The target is a 4Fe-4S ferredoxin-type domain-containing protein from Chloroflexota.

Target sequence: MTSIVRGIYQINVYKELCKACGLCVAWCPQDVLAADAEGYPITPHLAQCINCKLCERHCPDFAIEVIPPEVEVADVQSILHAR

Starting nanobody, numbered sequentially rather than by an antibody scheme: QVQLQESGGGLVQAGGSLRLSCAGSGRTSSLSAMAWFRQAPGKEREFVSSIRLRRGSTVYRDSVKGRFTIARDNAANAVYLQMNSLKPEDTAVYYCAALDDYGYKTYWGQGTQVTVSS

This is the structural model for those sequences.
């Protein structure tokens, strides 16, 4: 049996730079981001991220970053090619 | 291009309701999202709510969830913000914003004042 585990992009928010303006939340086309009570971005739908870079592009303070996923070892095809 | 005009601001007592409207003119068929932001004196502009125009999905800042509702009016190329259970901390200039179809250009309105008295 073959199973494929898709990697999930990670999103870092650097609160020391972030001014809680919410442009990244407003403009995310995949509804990945939400704003907490203080206005900082949180990621309640992280698995929907497609790495479109719009959150990074629109952030005037350079406080948000999308990180590529690592390949999961549980991927049987990945294990076979891991050499 | 696109011009945005907010309306519906004013003075209201705490606990009251107010409805803001944002009407777009120009090439509004090329918009993918619209949003409301607000700015109180001495504070940074902050996100309030947004809507994806085709899909209709909405996002709210936590402090307004359950009190504010964003919706679009397809017939008017407009969005509105229904604000219920208003609090003095909701006092701000409210700005409408829109995003072009490719996600690169943001258009801003001039803002409308909302004042909530206790």
């Amino acid at each position: 049996m073959t199973s494929i585990v898709r990697g999930i992009y990670q999103i870092n928010v650097y609160k020391e730079l972030c001014k809680a303006c919410g442009l990244c939340v407003a403009w995310c086309p995949q509804d990945v981001l939400a704003a907490d009570a203080e206005g900082y971005p949180i990621t309640p739908h992280l698995a929907q991220c497609i790495n479109c870079k719009l959150c990074e592009r629109h952030c005037p303070d350079f406080a948000i970053e999308v990180i590529p996923p690592e390949v999961e070892v549980a991927d049987v095809q990945s294990i076979l090619h891991a050499r | 291009q696109v011009q945005l005009q907010e309306s519906g601001g004013g003075l209201v007592q705490a606990g009251g309701s107010l409805r803001l409207s944002c009407a777009g003119s120009g090439r509004t068929s090329s918009l993918s999202a619209m949003a409301w932001f607000r700015q109180a004196p001495g504070k940074e502009r902050e996100f309030v709510s947004s809507i994806r125009l085709r899909r209709g999905s909405t996002v709210y800042r936590d402090s307004v969830k359950g009190r504010f509702t964003i919706a679009r009016d397809n017939a008017a190329n407009a969005v509105y913000l229904q604000m219920n259970s208003l609090k003095p901390e909701d006092t701000a200039v409210y700005y409408c914003a829109a995003l072009d179809d490719y996600g690169y250009k943001t258009y801003w309105g001039q803002g409308t004042q909302v004042t909530v008295s206790s």

Binding has not been measured; all the structures and outcomes here are computed predictions.

Problem: What is the predicted binding outcome of the nanobody mutation Y104→A?

Solution: A large reduction. In the parent, Y104 of the CDR3 loop rests against target L54 and R57, whereas alanine makes no lasting contact. The broad ring probably covers the leucine and the arginine's hydrocarbon stem in a way a methyl group cannot. The starting design remains the parent.

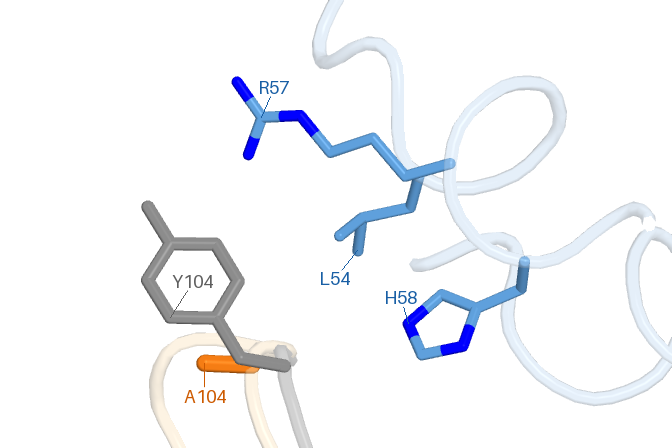
Y104→A near target L54, R57 and H58, with the old side chain gray, the new one orange and target residues blue. Throughout, dashed lines are the polar contacts of just the one model drawn; a bond that most other predictions lack is treated as absent in the text.

Problem: Does V59→P tend to improve or spoil predicted binding?

Solution: It tends to improve it. This CDR2 position gives up its contact with target V25 and only grazes target D31. Nearby, binder R52 leaves target P29, but hydrogen bonds form from R52 to the target backbone at V25 and A26, and from binder S50 to that of A26. Proline restricts the backbone, so it may help by positioning its neighbours. This mutant becomes the parent.

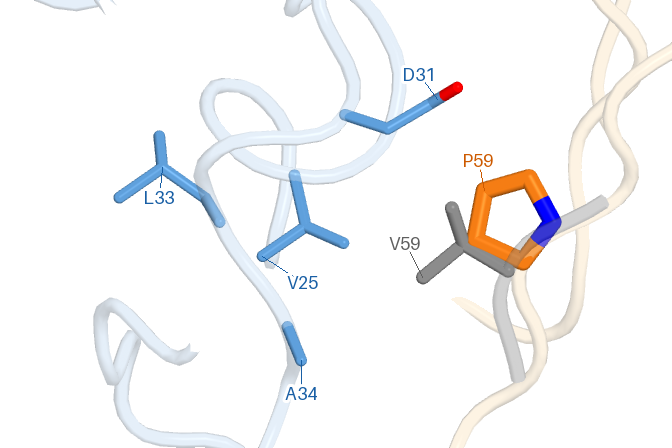
V59→P beside target V25, D31, L33 and A34.

Problem: Is T106→V expected to leave the nanobody binding better or worse than the parent?

Solution: Neither; predicted binding looks about equal. Threonine and valine have similar branched shapes, and both lie against target W27 from this CDR3 position. The hydroxyl seems dispensable in this parent, which keeps T106.

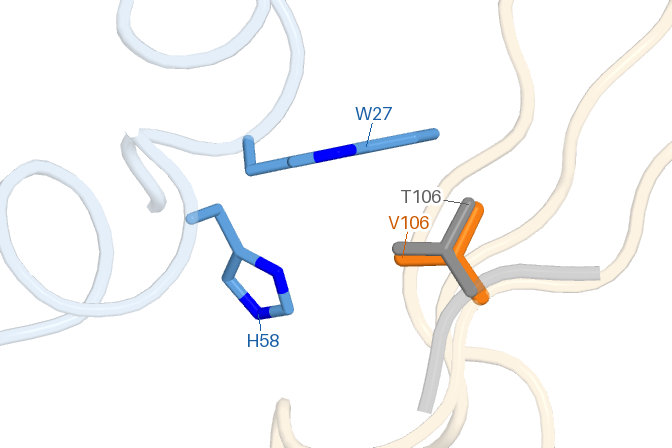
T106→V beside target W27 and H58.

Problem: Does S50→E/L99→I/Y102→F favour or disfavour binding in the model?

Solution: It strongly disfavours it, and the mutant cannot be placed reliably on the target. In the parent, S50 hydrogen-bonds to the backbone of target A26, L99 lies against target W27, and Y102 brushes target L54. Glutamate may be repelled by backbone carbonyls and target D31, while isoleucine may fit W27 poorly, but the effects cannot be separated. The parent stays.

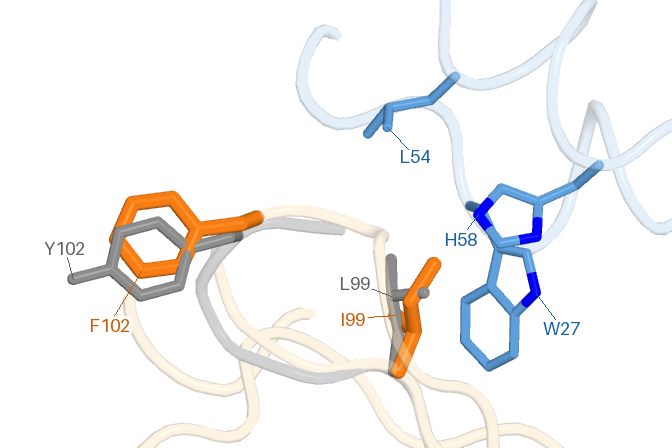
Y102→F and L99→I laid onto the parent's pose, near target W27, L54 and H58.

Problem: Is predicted binding impaired by A33→Y/A35→L/Y104→S?

Solution: Yes, severely, with no dependable binding arrangement. Both CDR1 alanines sit against target W27 in the parent, so enlarging them together may crowd it. Serine also removes the Y104 ring from target R57, and losing that ring was already costly by itself. None of the mutations is kept.

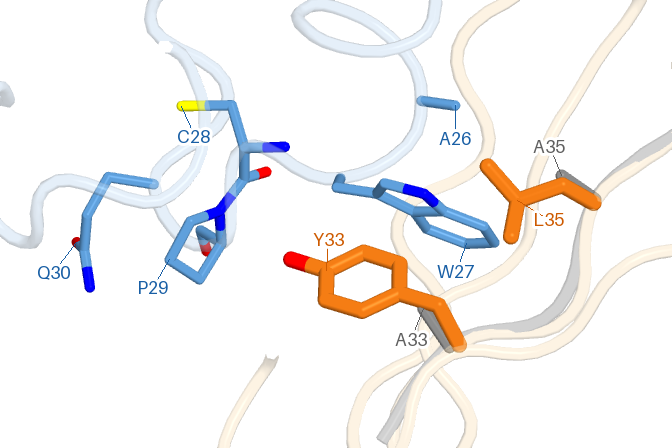
A33→Y and A35→L laid onto the parent's pose, beside target A26 through Q30.

Problem: What is the computed binding outcome of R52→K?

Solution: An improvement. Arginine at this CDR2 position hydrogen-bonds to the target backbone at V25, A26 and C28 and forms a salt bridge with target D31. Lysine retains only the C28 bond and the salt bridge, while binder R55 picks up contact with target Q30. The contacts do not readily explain the gain, though the slimmer charged tip may fit more easily. K52 is carried forward.

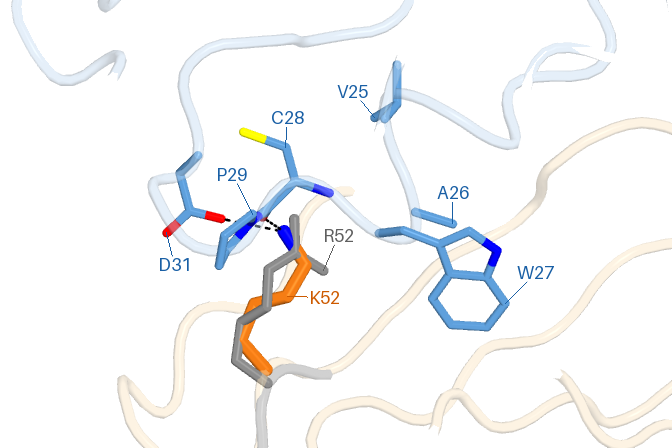
R52→K beside target V25 through P29 and D31.

Problem: Would A33→I/S50→K/K105→Q be expected to improve or spoil binding?

Solution: It tends to improve predicted binding. In CDR1, I33 offers target W27 more hydrophobic surface than alanine does. In CDR2, S50 reached only target A26, but K50 hydrogen-bonds to the backbone at V25, A26 and C28 and pairs with D31, a natural setting for a positive amine.

Binder K52 shifts its hydrogen bond from target C28 to P29 and settles against D31, while binder R55 loses its contacts with Q30 and D31. Position 105 makes no lasting contact before or after. This mutant alone cannot apportion the credit, and all three mutations enter the parent.

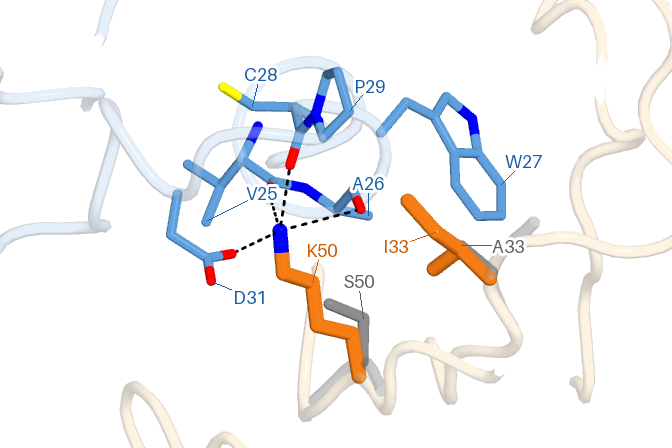
S50→K and A33→I beside target V25 through P29 and D31.

Problem: Does I33→A leave modelled binding better or worse than the parent's?

Solution: Much worse. Alanine still touches target W27, and binder T106 gains a hydrogen bond to it, but binder K52 lies less snugly against target D31. This reversal shows that isoleucine matters in the present parent, probably by filling space beside the tryptophan. I33 stays.

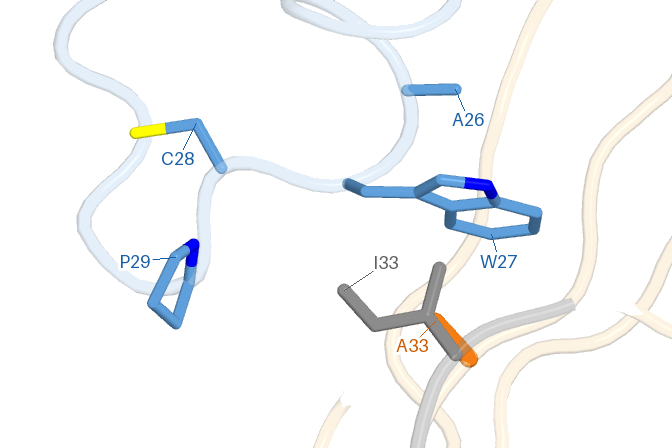
I33→A beside target A26, W27, C28 and P29.

Problem: Is K50→S/K52→R/D101→S predicted to favour binding or disfavour it?

Solution: It disfavours it. Serine keeps only the contacts with target A26. R52 takes over the backbone hydrogen bonds to target V25 and C28, and both it and binder R55 pair with target D31. Position 101 in CDR3 stays off the interface. The lysine pair seems to suit this site better than its substitutes, though D101→S may contribute to the drop. The parent is retained.

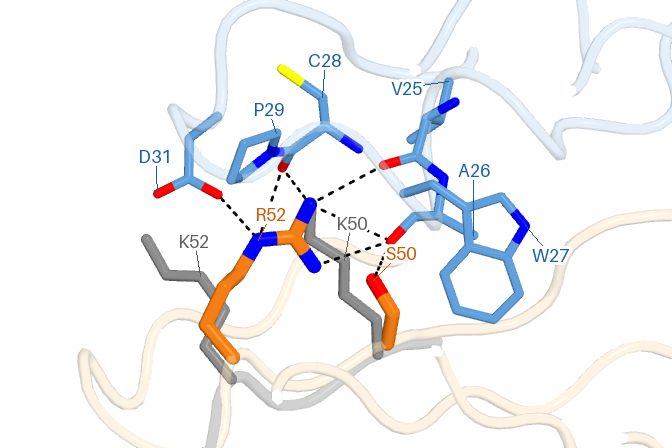
K52→R and K50→S beside target V25 through P29 and D31.

Problem: Is computed binding impaired by I33→M/K50→V/Y104→D?

Solution: Yes, greatly. M33 reaches target P29 as well as W27, and D104 replaces the ring's contact with a salt bridge to target R57. V50 still touches target A26 but can supply neither lysine's hydrogen bonds nor its salt bridge to D31. The new contacts apparently fail to repay the loss of the amine and the ring, although no single mutation can be blamed. The parent is unchanged.

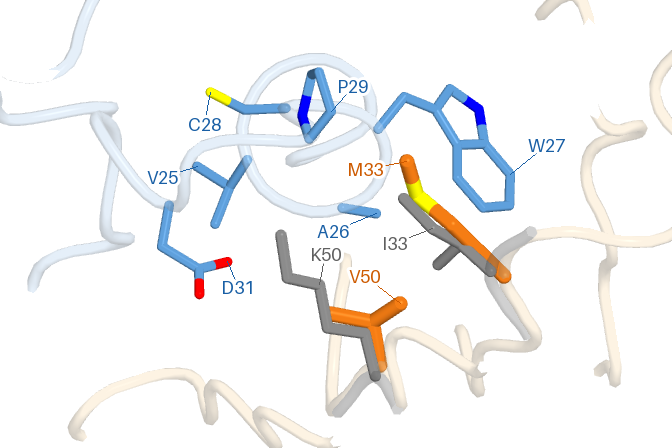
K50→V and I33→M beside target V25 through P29 and D31.

Problem: What binding outcome is predicted for K50→D/A98→H/L99→I?

Solution: A large reduction, with no trustworthy placement on the target. Aspartate puts a negative charge where K50 met backbone carbonyls and target D31, a likely source of repulsion. The CDR3 mutations may also disturb target W27, which A98 skims and L99 presses against in the parent. All three are discarded.

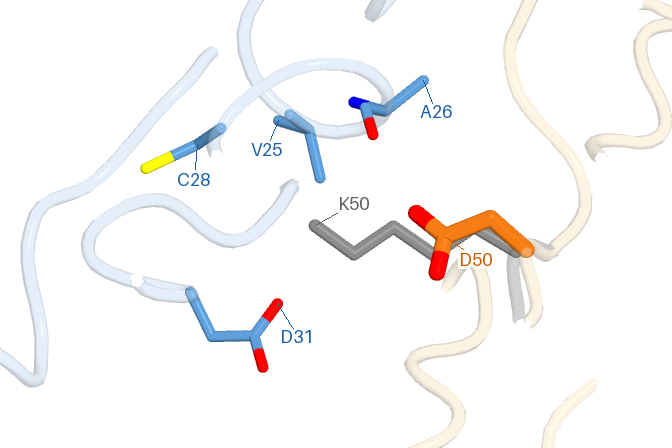
K50→D laid onto the parent's pose, near target V25, A26, C28 and D31.

Problem: Does A97→L/L99→Q/T106→S tend to improve or spoil modelled binding?

Solution: It tends to spoil it badly, leaving the complex uncertain. All three CDR3 residues contact target W27 in the parent. Making one larger, one polar and one smaller probably disrupts the pocket around the tryptophan, though their separate effects are unknown. The parent stands.

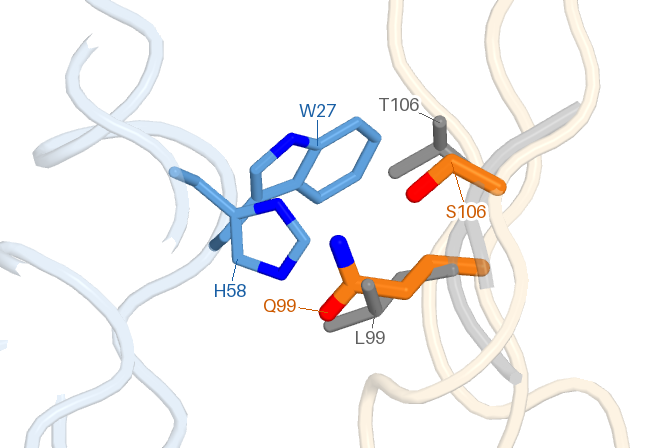
L99→Q and T106→S laid onto the parent's pose, near target W27 and H58.

Problem: Compared with the parent, is A97→D/L99→I/Y102→E predicted to bind better or worse?

Solution: Far worse, and its position on the target is unresolved. Aspartate brings a charge to where A97 meets target W27, and burying an unpaired carboxylate is generally costly. The mutant also reshapes L99, another W27 contact, and replaces Y102, which only brushes target L54. The cause is not isolated, and nothing is carried forward.

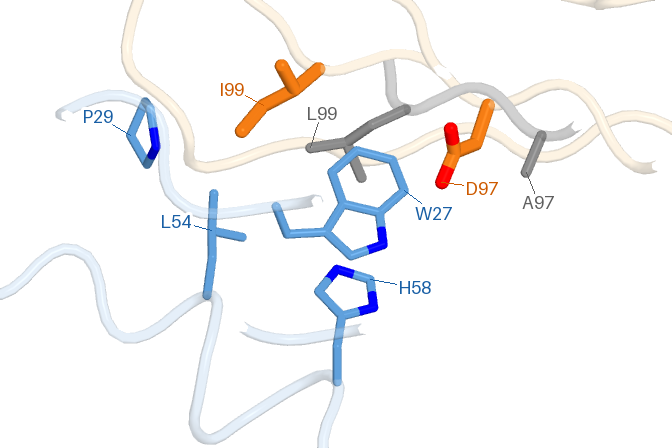
L99→I and A97→D near target W27, P29, L54 and H58.

Problem: Does L99→Y favour predicted binding or disfavour it?

Solution: It strongly disfavours it. Tyrosine keeps leucine's contact with target W27 and extends to target L54 and H58, but the backbone of binder G103 loses its hydrogen bond to H58. The larger ring may push CDR3 out of position, so touching more of the target need not help. L99 is retained.

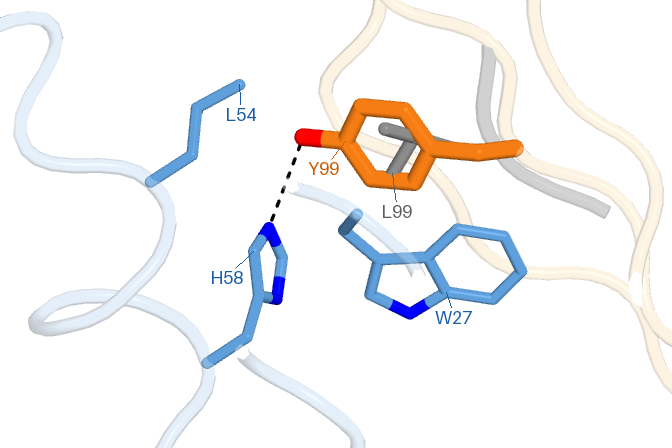
L99→Y beside target W27, L54 and H58.

Problem: Is binding expected to be impaired by L99→F?

Solution: Yes, heavily. Phenylalanine touches target W27 and L54, and the hydrogen bond from binder G103 to target H58 disappears again. Since this ring has no hydroxyl, the trouble shared with tyrosine is probably aromatic bulk or shape. The parent keeps leucine.

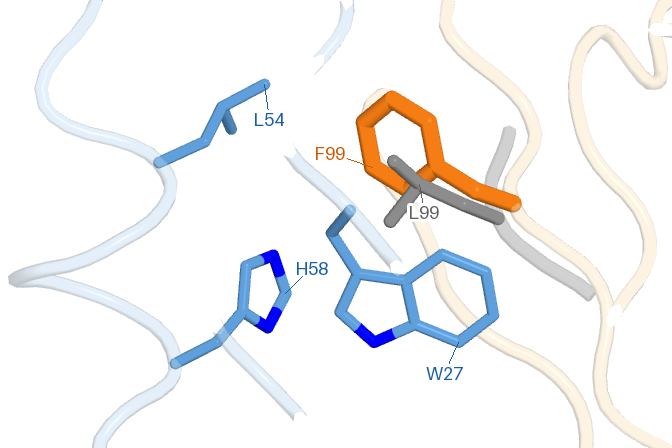
L99→F beside target W27, L54 and H58.

Problem: What is the modelled binding outcome of K50→Y/A98→Y/L99→F?

Solution: A large reduction, with no reliable arrangement of the complex. Y50 removes the amine that engages target D31 and the nearby backbone, while Y98 and F99 add rings near target W27. F99 is damaging even alone, so this mutant says little about either tyrosine. The parent remains.

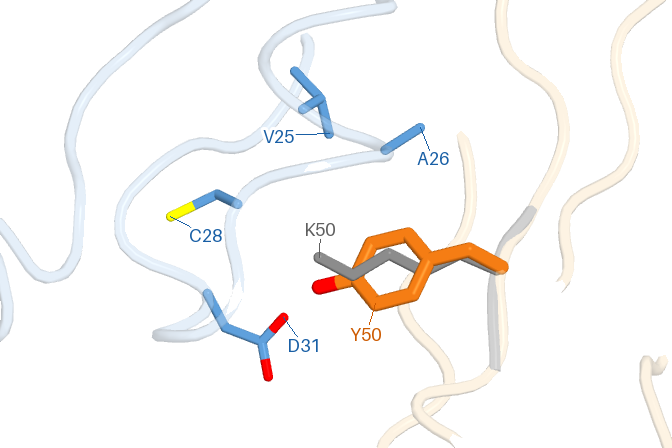
K50→Y laid onto the parent's pose, near target V25, A26, C28 and D31.

Problem: Is K50→S/L99→Y/G103→Y predicted to improve binding or spoil it?

Solution: It tends to spoil it considerably. S50 only skims target V25 and A26, losing lysine's hydrogen bonds and salt bridge. Y99 again spreads across target W27, L54 and H58, while Y103 lacks glycine's backbone bond to H58. Binder R55 regains a salt bridge to target D31, apparently too little to compensate. Y99 alone could account for a large drop, and all three mutations are rejected.

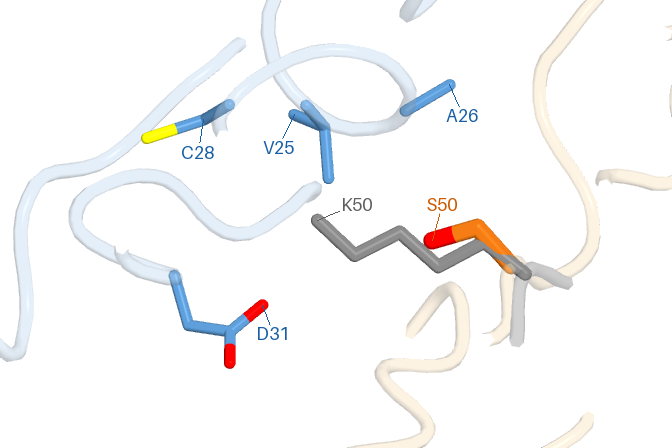
K50→S beside target V25, A26, C28 and D31.

Problem: Does Y102→D leave computed binding better or worse than the parent's?

Solution: Neither; it looks about equal. This CDR3 tyrosine only grazes target L54, and aspartate makes no lasting contact. The position seems peripheral enough to accept a charge, which suggests that the earlier mutants altering it suffered mainly from their other mutations. The parent keeps Y102.

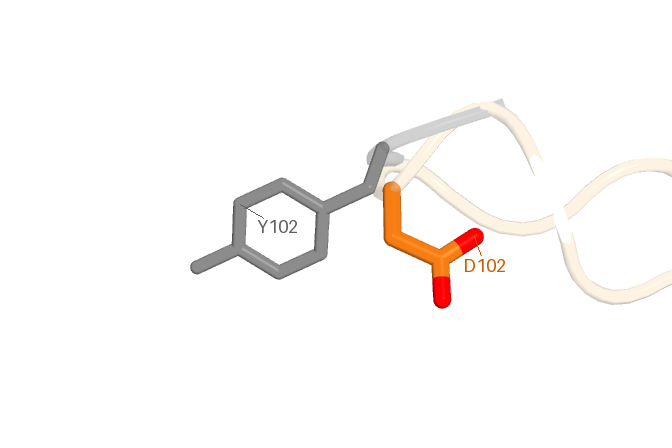
Y102→D, with no target residue close enough to be drawn.

Problem: Does I33→L/Y102→M/T106→S favour or disfavour binding, as predicted?

Solution: It strongly disfavours it. L33 and S106 still touch target W27, and M102 brushes target L54 as tyrosine did. Binder K52 loses its close fit against target D31, as it did with I33→A. The contacts explain little of so large a drop, though the exact shapes around W27 may matter. The parent is kept.

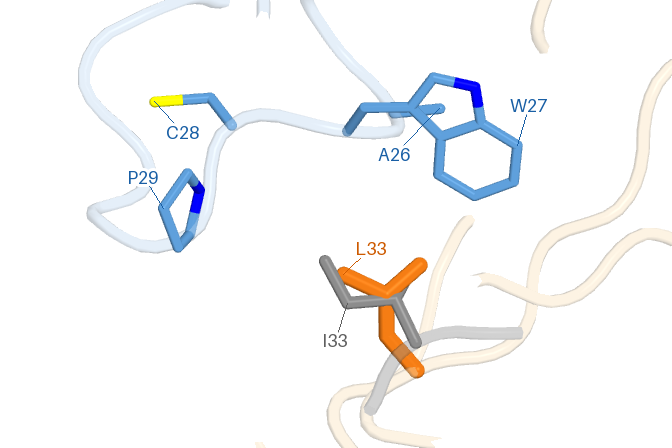
I33→L beside target A26, W27, C28 and P29.

The best design overall carries A33→I/S50→K/R52→K/V59→P/K105→Q. It is predicted to bind far better than the starting nanobody, and its interface is modelled with confidence.

Final sequence: QVQLQESGGGLVQAGGSLRLSCAGSGRTSSLSIMAWFRQAPGKEREFVSKIKLRRGSTPYRDSVKGRFTIARDNAANAVYLQMNSLKPEDTAVYYCAALDDYGYQTYWGQGTQVTVSS

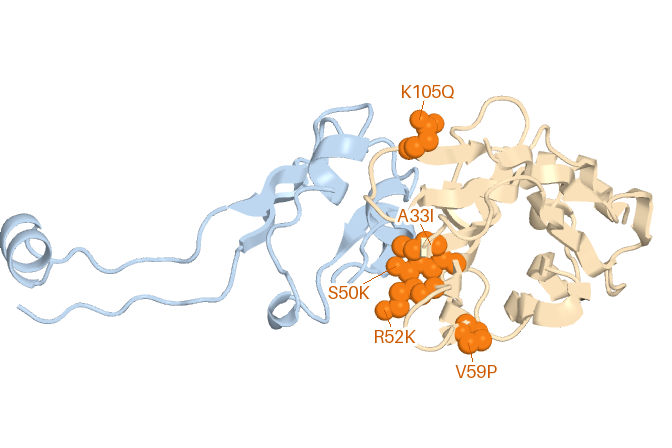
The whole final complex, with the target pale blue, the binder pale orange and side chains that differ from the start shown as orange spheres.

The predictions favour a close, largely hydrophobic pocket around target W27, formed by binder I33, A35, F37, A97, L99 and T106. Position 33 does much better with isoleucine than alanine, position 99 prefers leucine to an aromatic ring, and position 106 accepts threonine or valine. The alanines at 35 and 97 are safest left small, though they were changed only in combinations.

Target D31 and the backbone from V25 to P29 favour positively charged hydrogen-bond donors, best supplied here by lysines at binder positions 50 and 52, with proline nearby at 59. In CDR3, the predictions favour keeping the Y104 ring against target R57 and the G103 backbone bond to target H58. Framework residues F37, E44, F47 and W108 complete the interface along target K19 through W27, though none was varied. Binder position 102 appears tolerant.

The changes to avoid, on these predictions, are an aromatic ring at 99, shrinking I33 and removing the ring at 104. Evidence from combined mutations also argues against acidic or uncharged replacements for K50, and against added charge or crowding around target W27.